# Fitting a helical minibinder to a phage protein

Burying nonpolar surface favors association, but burying a charge without a partner is costly. A binder must balance the two at this site on a phage protein, where leucine, methionine and phenylalanine side chains lie close to acidic and basic ones.

Target sequence: MSNLKTYVEVHFGGKQRLLKYDVNSACDLEDHFGKGVPAILNEEQIGFRLCRGFYWAGLKWKEHGLTIQRVGLMLNKEIQEEGKTIMDMMEPVMDALKKSRLLNAPKDEFDEQDAVGNEEEPDEDSEVTPN

Starting binder, a 94-residue minibinder: SEEEEKIREVLEGYEGRLKNALDDLSYLLRKAQEKGQKEVVANIEILMAIVNFLLKVVQEAKYSPDGKKVLKSAEKLAPTIEEIVEEIEEKVNQ

Folding the sequences together gives this model.
């Protein structure tokens, strides 16, 4: 199968959105959960926090300005109104990981200077009035 | 009950598979870090978070009335996790 896209289309928070994981997503997840993998506690609390964090980190590349709290509201809507379980909500996350750089990252892109991996954004919206 | 015991036994099997995947990922994480493979490291960390989550759900489901539901999810997700772990291993070893 051709891996022409590295994102998954999901219906989330009332509309179609694009879910994608890359090195920036991993950094966001590390910052959100702290170093290492969150181990976890009560079944309900860990599932919601984990799923919320993954949807937030995976949607941010396209949904600029999306906060973790707004993702929580959208996730709660999926559970309360659409009858989804947290496990159901994690299935698109796994699909997006399968489509990510683990499965279709080109070798030569990996060899380039992507090791630093940020500061590549043009900074358009942060430099309205340049020096 | 007998059905509950059978479900628990199947969940114990998935628990073992998820623990093995976590062990493999932990080893691969250290190798990828030593080699400076930053994108591989990022993907391993994301996957470990998911596998840890699934492991906890499976462990709790063994003693929960929701065990059959969790079993269905584990049946879908465990093979995918194992496939991704194999792909990561290939990338780490080059």
């Amino acid at each position: 199968m051709s891996n022409l896209k590295t994102y998954v289309e999901v219906h989330f928070g009332g509309k179609q959105r694009l879910l994608k994981y890359d090195v920036n997503s991993a950094c966001d997840l590390e910052d959100h959960f702290g170093k290492g993998v969150p181990a976890i506690l009560n079944e309900e609390q860990i599932g919601f926090r984990l799923c919320r964090g993954f949807y937030w980190a995976g949607l941010k590349w396209k949904e600029h300005g999306l906060t973790i709290q707004r993702v929580g509201l959208m996730l709660n809507k999926e559970i309360q109104e659409e009858g989804k379980t947290i496990m159901d909500m994690m299935e698109p996350v796994m699909d997006a990981l399968k489509k990510s750089r683990l499965l279709n990252a080109p070798k030569d892109e990996f060899d380039e200077q992507d090791a630093v991996g940020n500061e590549e954004e043009p900074d358009e919206d942060s430099e309205v009035t340049p020096n | 009950s007998e059905e509950e015991e059978k479900i628990r036994e199947v969940l114990e099997g998935y628990e073992g598979r998820l623990k093995n995947a976590l062990d493999d990922l932990s080893y691969l994480l250290r190798k990828a870090q030593e080699k400076g493979q930053k994108e591989v490291v990022a993907n391993i960390e994301i996957l470990m978070a998911i596998v840890n989550f699934l492991l906890k759900v499976v462990q709790e489901a063994k003693y929960s009335p929701d065990g059959k539901k969790v079993l269905k999810s584990a049946e879908k997700l465990a093979p995918t996790i194992e496939e991704i772990v194999e792909e990561i291993e290939e990338k780490v070893n080059q």

The starting design meets the target with its second and third helices. Each candidate adds mutations to the best design so far, called the current lead, and is compared with it. All structures and effects described here come from computation, not from experiment.

## 1. N43D, I46L and E87Q

Together, N43D, I46L and E87Q yield a binder predicted to grip the target less firmly than the current lead. In the lead, binder Asn43 rests against target Leu102, Ile46 against target Leu29 and Phe54, and Glu87 grazes target Leu103. The candidate cannot be placed reliably, so its contacts cannot show which mutation is responsible.

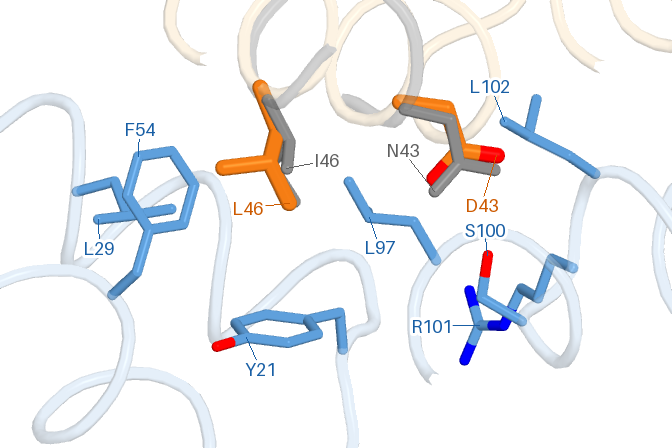
I46L and N43D are overlaid on the earlier pose near target Leu29, Phe54 and Leu102, with old side chains gray, new ones orange and target residues blue. In every panel, a dashed line is a polar contact in that particular model; some don't hold up in repeat predictions, and the text doesn't count them.

## 2. I46L, V57A and E87F

The predicted effect of I46L, V57A and E87F on binding, judged against the current lead, is a reduction. Again the binding geometry is uncertain. Shortening binder Val57 may sacrifice its contact with target Met87, but the other mutations could also contribute.

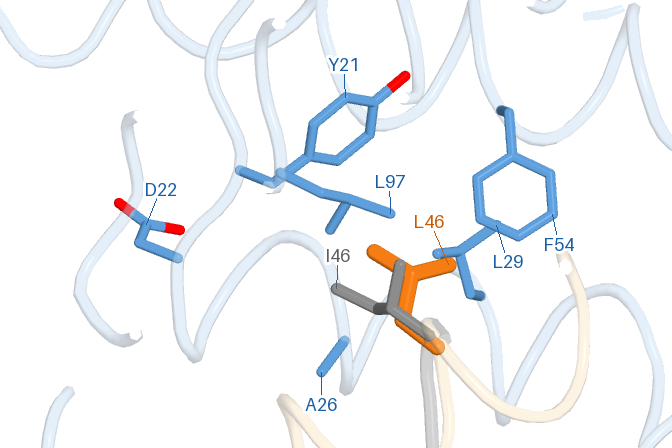
I46L is overlaid on the earlier pose near target Ala26, Leu29 and Phe54.

## 3. E87M

Against the target, the E87M form is predicted to perform better than the current lead. Where glutamate only brushed target Leu103, binder Met87 lies against target Lys98, Leu103 and Asn104. Binder Glu83 also gains packing with target Lys98, and Ile88 with target Leu103. A flexible, uncharged chain probably suits this leucine and the hydrocarbon stem of the lysine. E87M is carried forward.

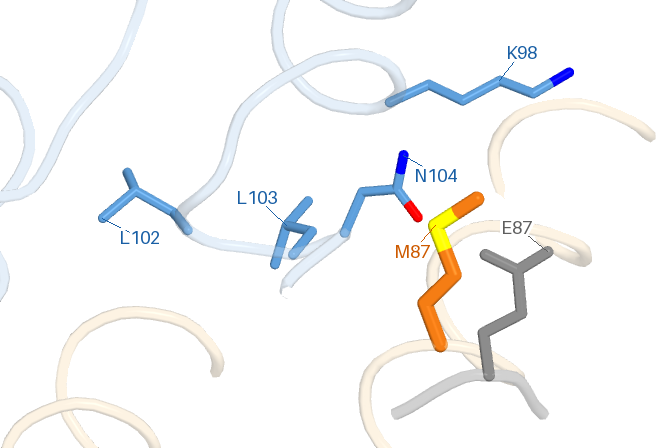
E87M is shown with target Lys98, Leu103 and Asn104.

## 4. I46L, A49R and D66E

Combining I46L, A49R and D66E yields a binder predicted to grip far more firmly than the current lead. Binder Ala49 scarcely reached target Val37 and Leu50, whereas the long Arg49 lies against target Phe33. Binder Leu46 keeps the isoleucine's partners, target Leu29 and Phe54, and loop position 66 has no lasting contact in either form. The new contact is suggestive, but this comparison cannot divide the credit. All three mutations enter the lead.

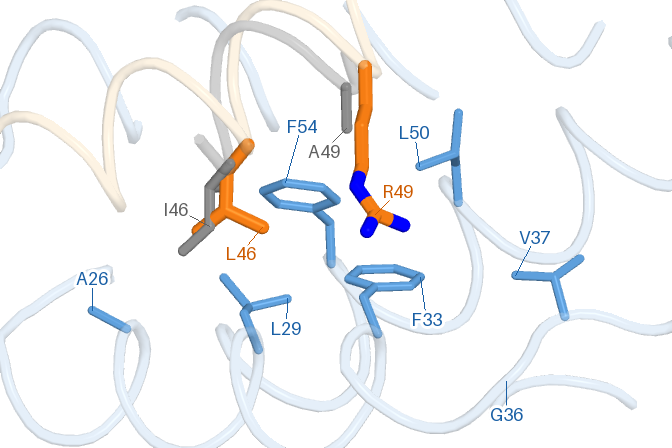
A49R and I46L are shown with target Leu29, Phe33 and Phe54.

## 5. I50L, K56S and E60K

The computed effect of I50L, K56S and E60K on binding is roughly neutral. Binder Leu50 meets target Phe54, Met90 and Met94, as isoleucine did. Binder Ser56 replaces the lysine's packing against target Glu43 with a hydrogen bond, and E60K turns a like-charge encounter with that glutamate into a salt bridge. Water may compete for these polar partners, limiting their value. The lead stays as it is.

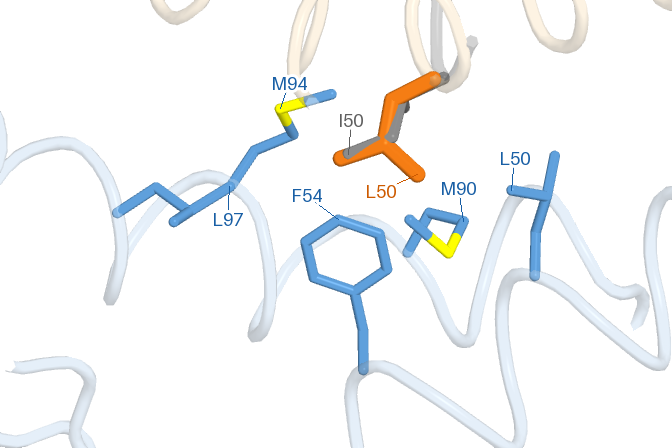
I50L is shown with target Phe54, Met90 and Met94.

## 6. K56L, E60S and A74E

The form carrying K56L, E60S and A74E is predicted to perform worse than the current lead. Binder positions 56 and 60 both disengage from target Glu43, giving up a packing contact along with a possible repulsion. Binder Glu74 presses on target Met87, which alanine hardly reached. A carboxylate beside that nonpolar side chain may be costly, though its effect is not isolated.

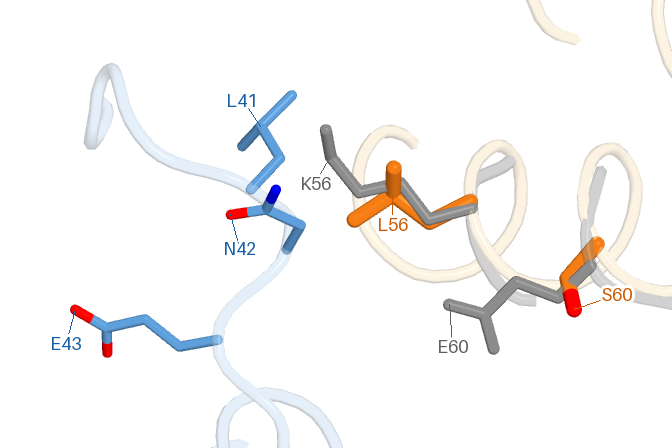
K56L and E60S are shown near target Leu41, Asn42 and Glu43.

## 7. L46F, F53I and K76V

Introducing L46F, F53I and K76V yields a binder predicted to grip far less firmly than the current lead, with no dependable placement. The mutations enlarge binder Leu46 beside target Leu29 and Phe54, and remove the Phe53 ring from target Gly47, Leu50 and Ile86. They also eliminate the salt bridge from binder Lys76 to target Asp95. Any of these could matter.

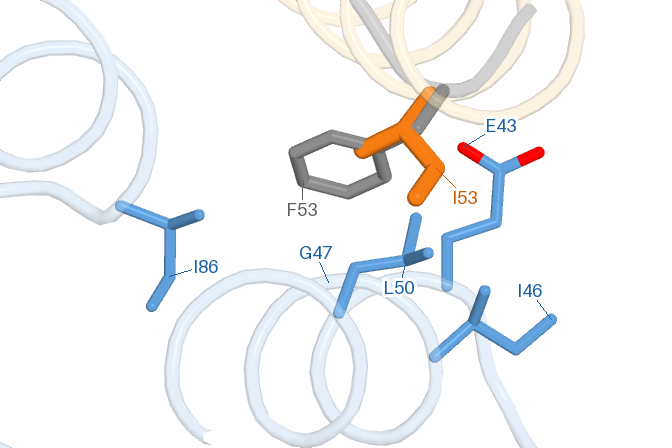
F53I is overlaid on the earlier pose near target Gly47, Leu50 and Ile86.

## 8. E4K, L54F and I81V

The predicted effect of E4K, L54F and I81V on binding is an improvement over the current lead. Binder Leu54 had only a glancing contact with target Met87, while the new ring meets target Met87, Met90 and Met94, although binder Val70 loses its contact with the first of these. Binder position 4 stays clear of the target, and position 81 still just skims target Met94. Methionines accommodate aromatic rings well, making L54F a plausible but unproven cause. All three mutations are kept.

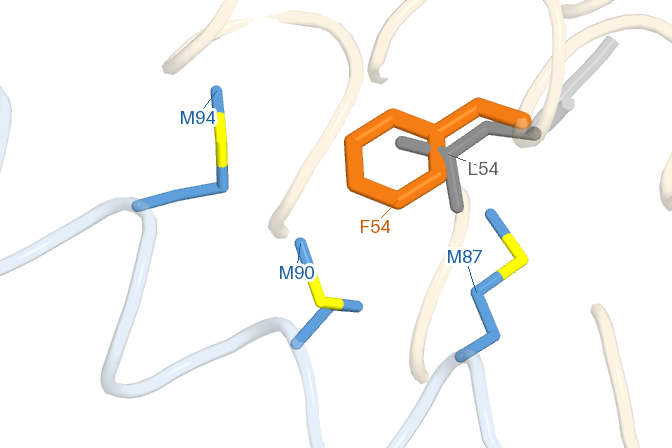
L54F is shown with target Met87, Met90 and Met94.

## 9. L29F, K72S and L77P

With L29F, K72S and L77P, the design is predicted to perform far worse than the current lead, and its position becomes uncertain. Binder Leu29 and Lys72 had little or no contact with the target, but Leu77 sat against target Met87, Glu91 and Met94. Proline would remove much of that packing and probably distort the third helix, so it is the chief suspect.

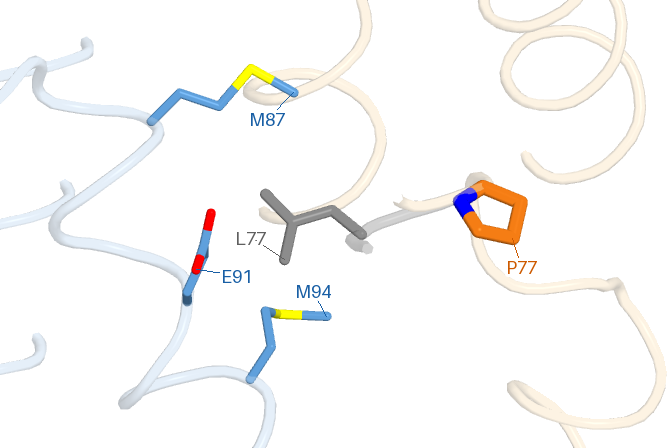
L77P is overlaid on the earlier pose near target Met87, Glu91 and Met94.

## 10. R49V

R49V yields a binder predicted to grip less firmly than the current lead. Binder Arg49 both leans on target Phe33 and hydrogen-bonds to its backbone, whereas valine touches target Leu50 instead. Binder Glu45 also loses its hydrogen bond to target Gly36 and its packing with Gly36 and Val37. Arginine's length and polar tip appear to secure this edge of the interface.

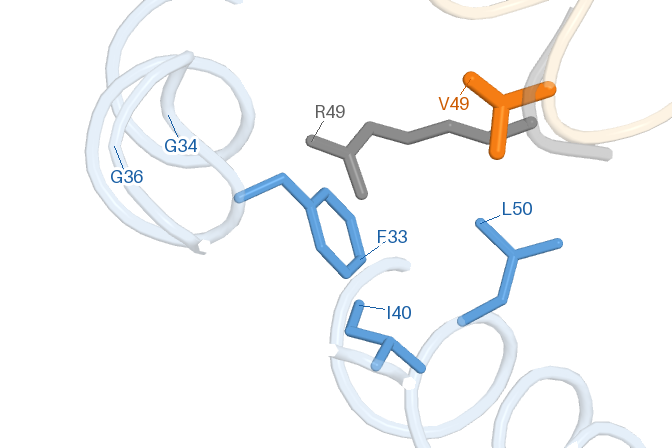
R49V is shown with target Phe33, Gly36 and Leu50.

## 11. N43V, L77I and K91W

The modelled effect of N43V, L77I and K91W on binding is about neutral. Binder Val43 and Trp91 trade hydrogen bonds to the backbone of target Leu102 for packing against that residue, and Trp91 retains contact with target Leu103. Binder Ile77 keeps target Met87 and Glu91 but misses Met94. Elsewhere, binder Leu46 gains target Ala26, while binder Met87 loses target Lys98 and Asn104. Gains and losses seem to cancel, and the lead is unchanged.

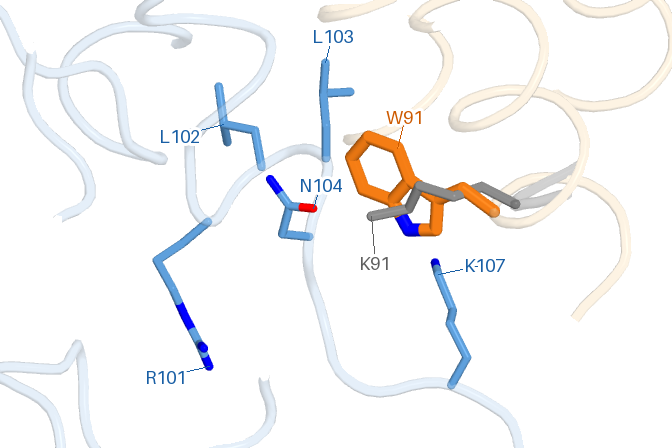
K91W is shown with target Leu102, Leu103 and Asn104.

## 12. E60Y, S73D and L77Y

The E60Y, S73D and L77Y form is predicted to perform far worse than the current lead and finds no reliable orientation. Binder Glu60 has no persistent contact in the lead, but Ser73 touches target Met87 and hydrogen-bonds to target Asp88 and Glu91. Aspartate there would probably repel both acids, while tyrosine may crowd the space held by binder Leu77.

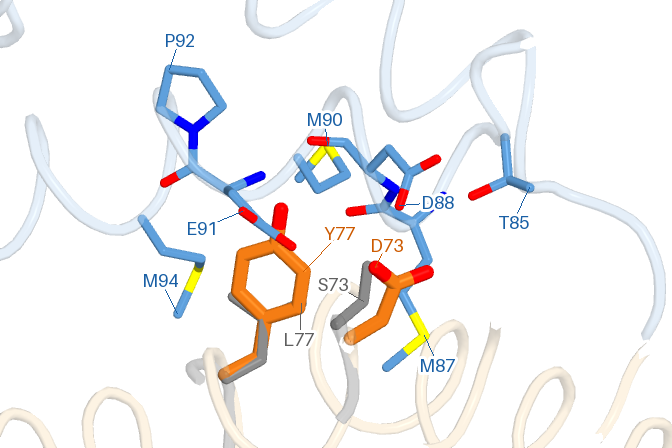
L77Y and S73D are overlaid on the earlier pose near target Met87, Asp88, Glu91 and Met94.

## 13. M87K

M87K yields a binder predicted to grip far less firmly than the current lead. Binder Lys87 still touches target Leu103 and forms a hydrogen bond to target Asn104, but loses methionine's packing with target Lys98 and Asn104. Farther away, binder Glu45 and Met48 release target Gly36 and Val37, respectively. A positive charge near target Lys98 is probably unfavorable, and the new hydrogen bond does not compensate.

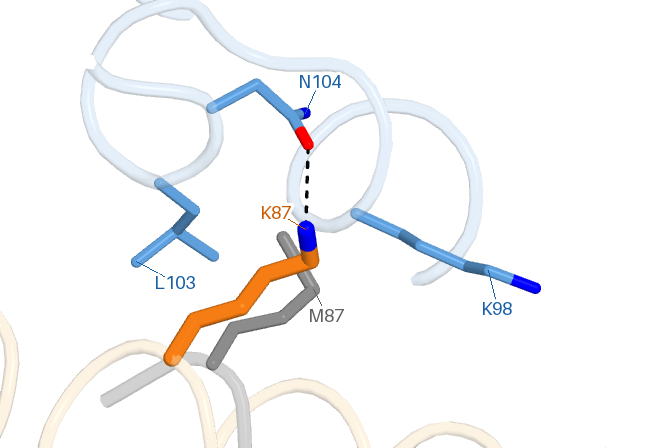
M87K is shown with target Lys98, Leu103 and Asn104.

## 14. R49I, T80F and M87T

The predicted effect of R49I, T80F and M87T on binding is a large reduction, and the complex is poorly defined. Short, branched residues replace binder Arg49 and Met87, probably falling short of target Phe33 and the patch around target Leu103. A bulky ring also replaces binder Thr80 beside target Met94. Their separate costs are unknown.

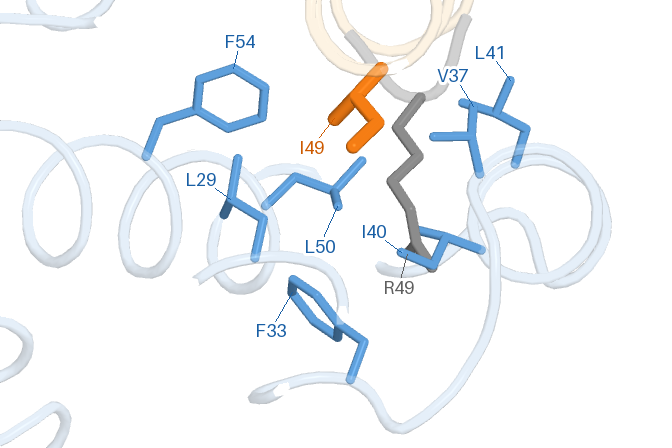
R49I is shown with target Phe33, Val37 and Leu50.

## 15. L46I

Against the target, the L46I form is predicted to perform worse than the current lead. Restoring the original isoleucine keeps contact with target Phe54 but loses target Leu29, and binder Met87 parts from target Asn104. The two side chains are isomers, so shape or leucine's greater helix preference probably matters. This reversal supports Leu46 in the present background, even though it also appeared in candidates 1 and 2.

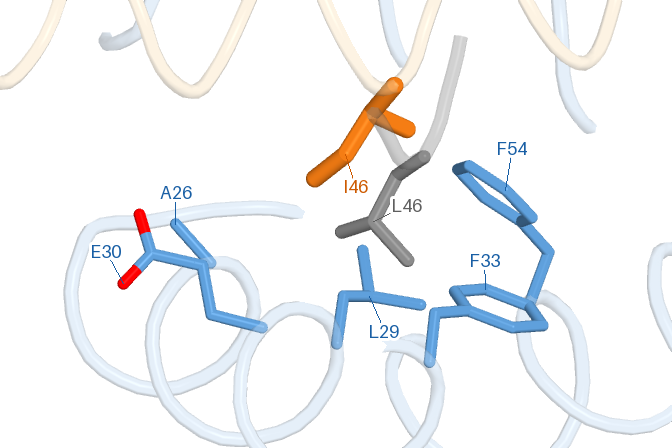
L46I is shown with target Leu29 and Phe54.

## 16. L47M, S73V and E83Y

Together, L47M, S73V and E83Y yield a binder predicted to grip far less firmly than the current lead, and its placement is unresolved. Binder Val73 cannot reproduce serine's hydrogen bonds to target Asp88 and Glu91, nor can Tyr83 form the salt bridge to target Lys98. L47M additionally alters a contact with target Leu103, so no single cause can be assigned.

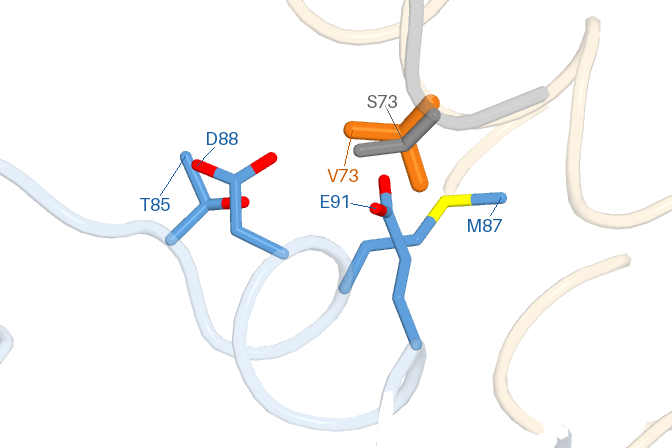
S73V is overlaid on the earlier pose near target Met87, Asp88 and Glu91.

## 17. V58I

The computed effect of V58I on binding, judged against the current lead, is a reduction. Binder Ile58 makes fuller contact with target Met87 than valine did, yet binder Glu45 loses its hold on target Gly36 and Val37. The extra bulk may shift the second helix, although the local contacts do not explain the result.

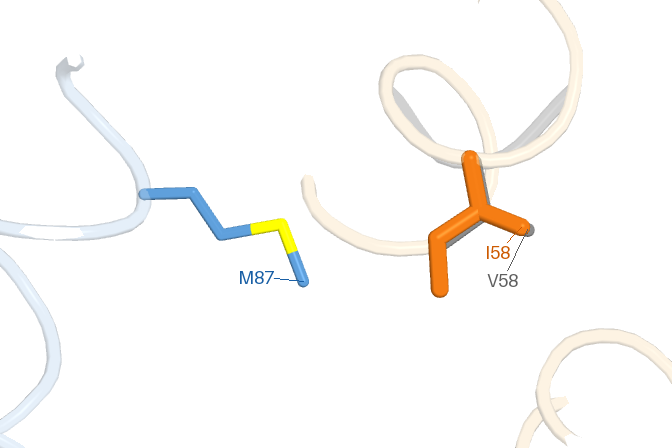
V58I is shown with target Met87.

## 18. E83I

The E83I form is predicted to perform far worse than the current lead, and it cannot be positioned with confidence. Binder Glu83 lies along target Lys98 and pairs with its charge. Isoleucine offers hydrocarbon surface but no charge, which suggests that this salt bridge is an important anchor.

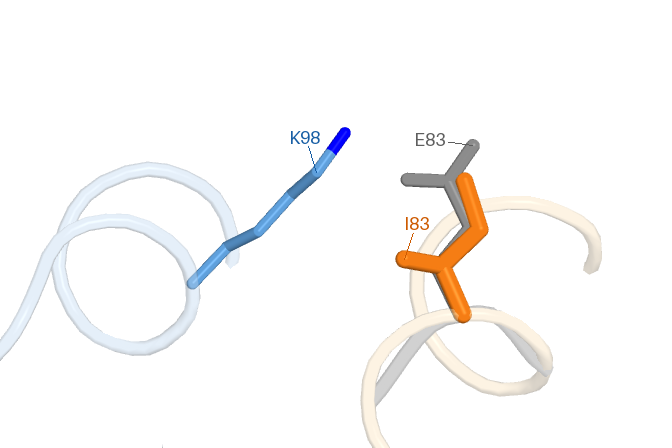
E83I is overlaid on the earlier pose near target Lys98.

## 19. L77N

L77N yields a binder predicted to grip far less firmly than the current lead, without a settled binding geometry. Asparagine puts a polar amide where binder Leu77 covered target Met87, Glu91 and Met94. Alongside the candidates carrying isoleucine, proline and tyrosine here, this suggests a need for a medium-sized aliphatic residue compatible with a helix.

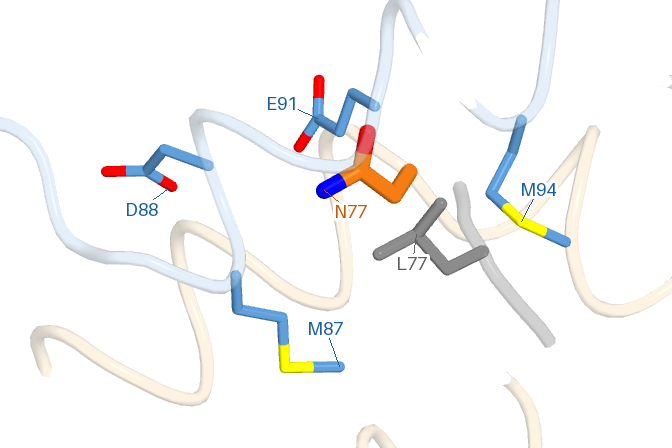
L77N is overlaid on the earlier pose near target Met87, Glu91 and Met94.

## What the target asks of a binder

The best design is candidate 8, which carries E4K, I46L, A49R, L54F, D66E, I81V and E87M. It is predicted to bind far better than the starting design, with a confidently modelled interface.

Final binder: SEEKEKIREVLEGYEGRLKNALDDLSYLLRKAQEKGQKEVVANIELLMRIVNFFLKVVQEAKYSPEGKKVLKSAEKLAPTVEEIVEMIEEKVNQ

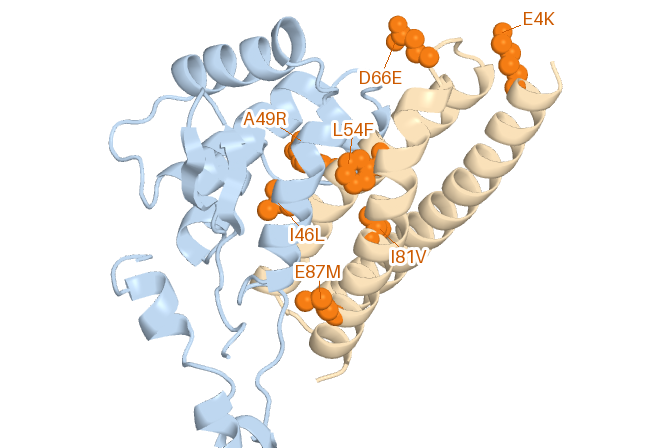
The final complex has the target in pale blue and the binder in pale orange, with side chains that differ from the start as orange spheres.

The predictions favor a nonpolar center of well-matched shapes. Binder Ile50, Phe54 and Leu77 share the cluster of target Met87, Met90 and Met94, while binder Phe53 covers target Gly47, Leu50 and Ile86. At binder position 46, leucine is preferred to isoleucine for meeting target Leu29 and Phe54. Binder position 87 favors flexible, uncharged methionine beside target Lys98 and Leu103.

Around this center, the predictions favor specific polar partners. The best supported are binder Arg49, reaching target Phe33 and its backbone, and binder Glu83, pairing with target Lys98. Binder Ser73 and Lys76 complement target Asp88, Glu91 and Asp95, although they were changed only alongside other positions.

The models argue against a polar amide at binder position 77, lysine at 87, short branched residues at 49 and loss of the acid at 83. Added bulk or an extra polar bond is no guarantee of better predicted binding, particularly when contacts elsewhere are lost.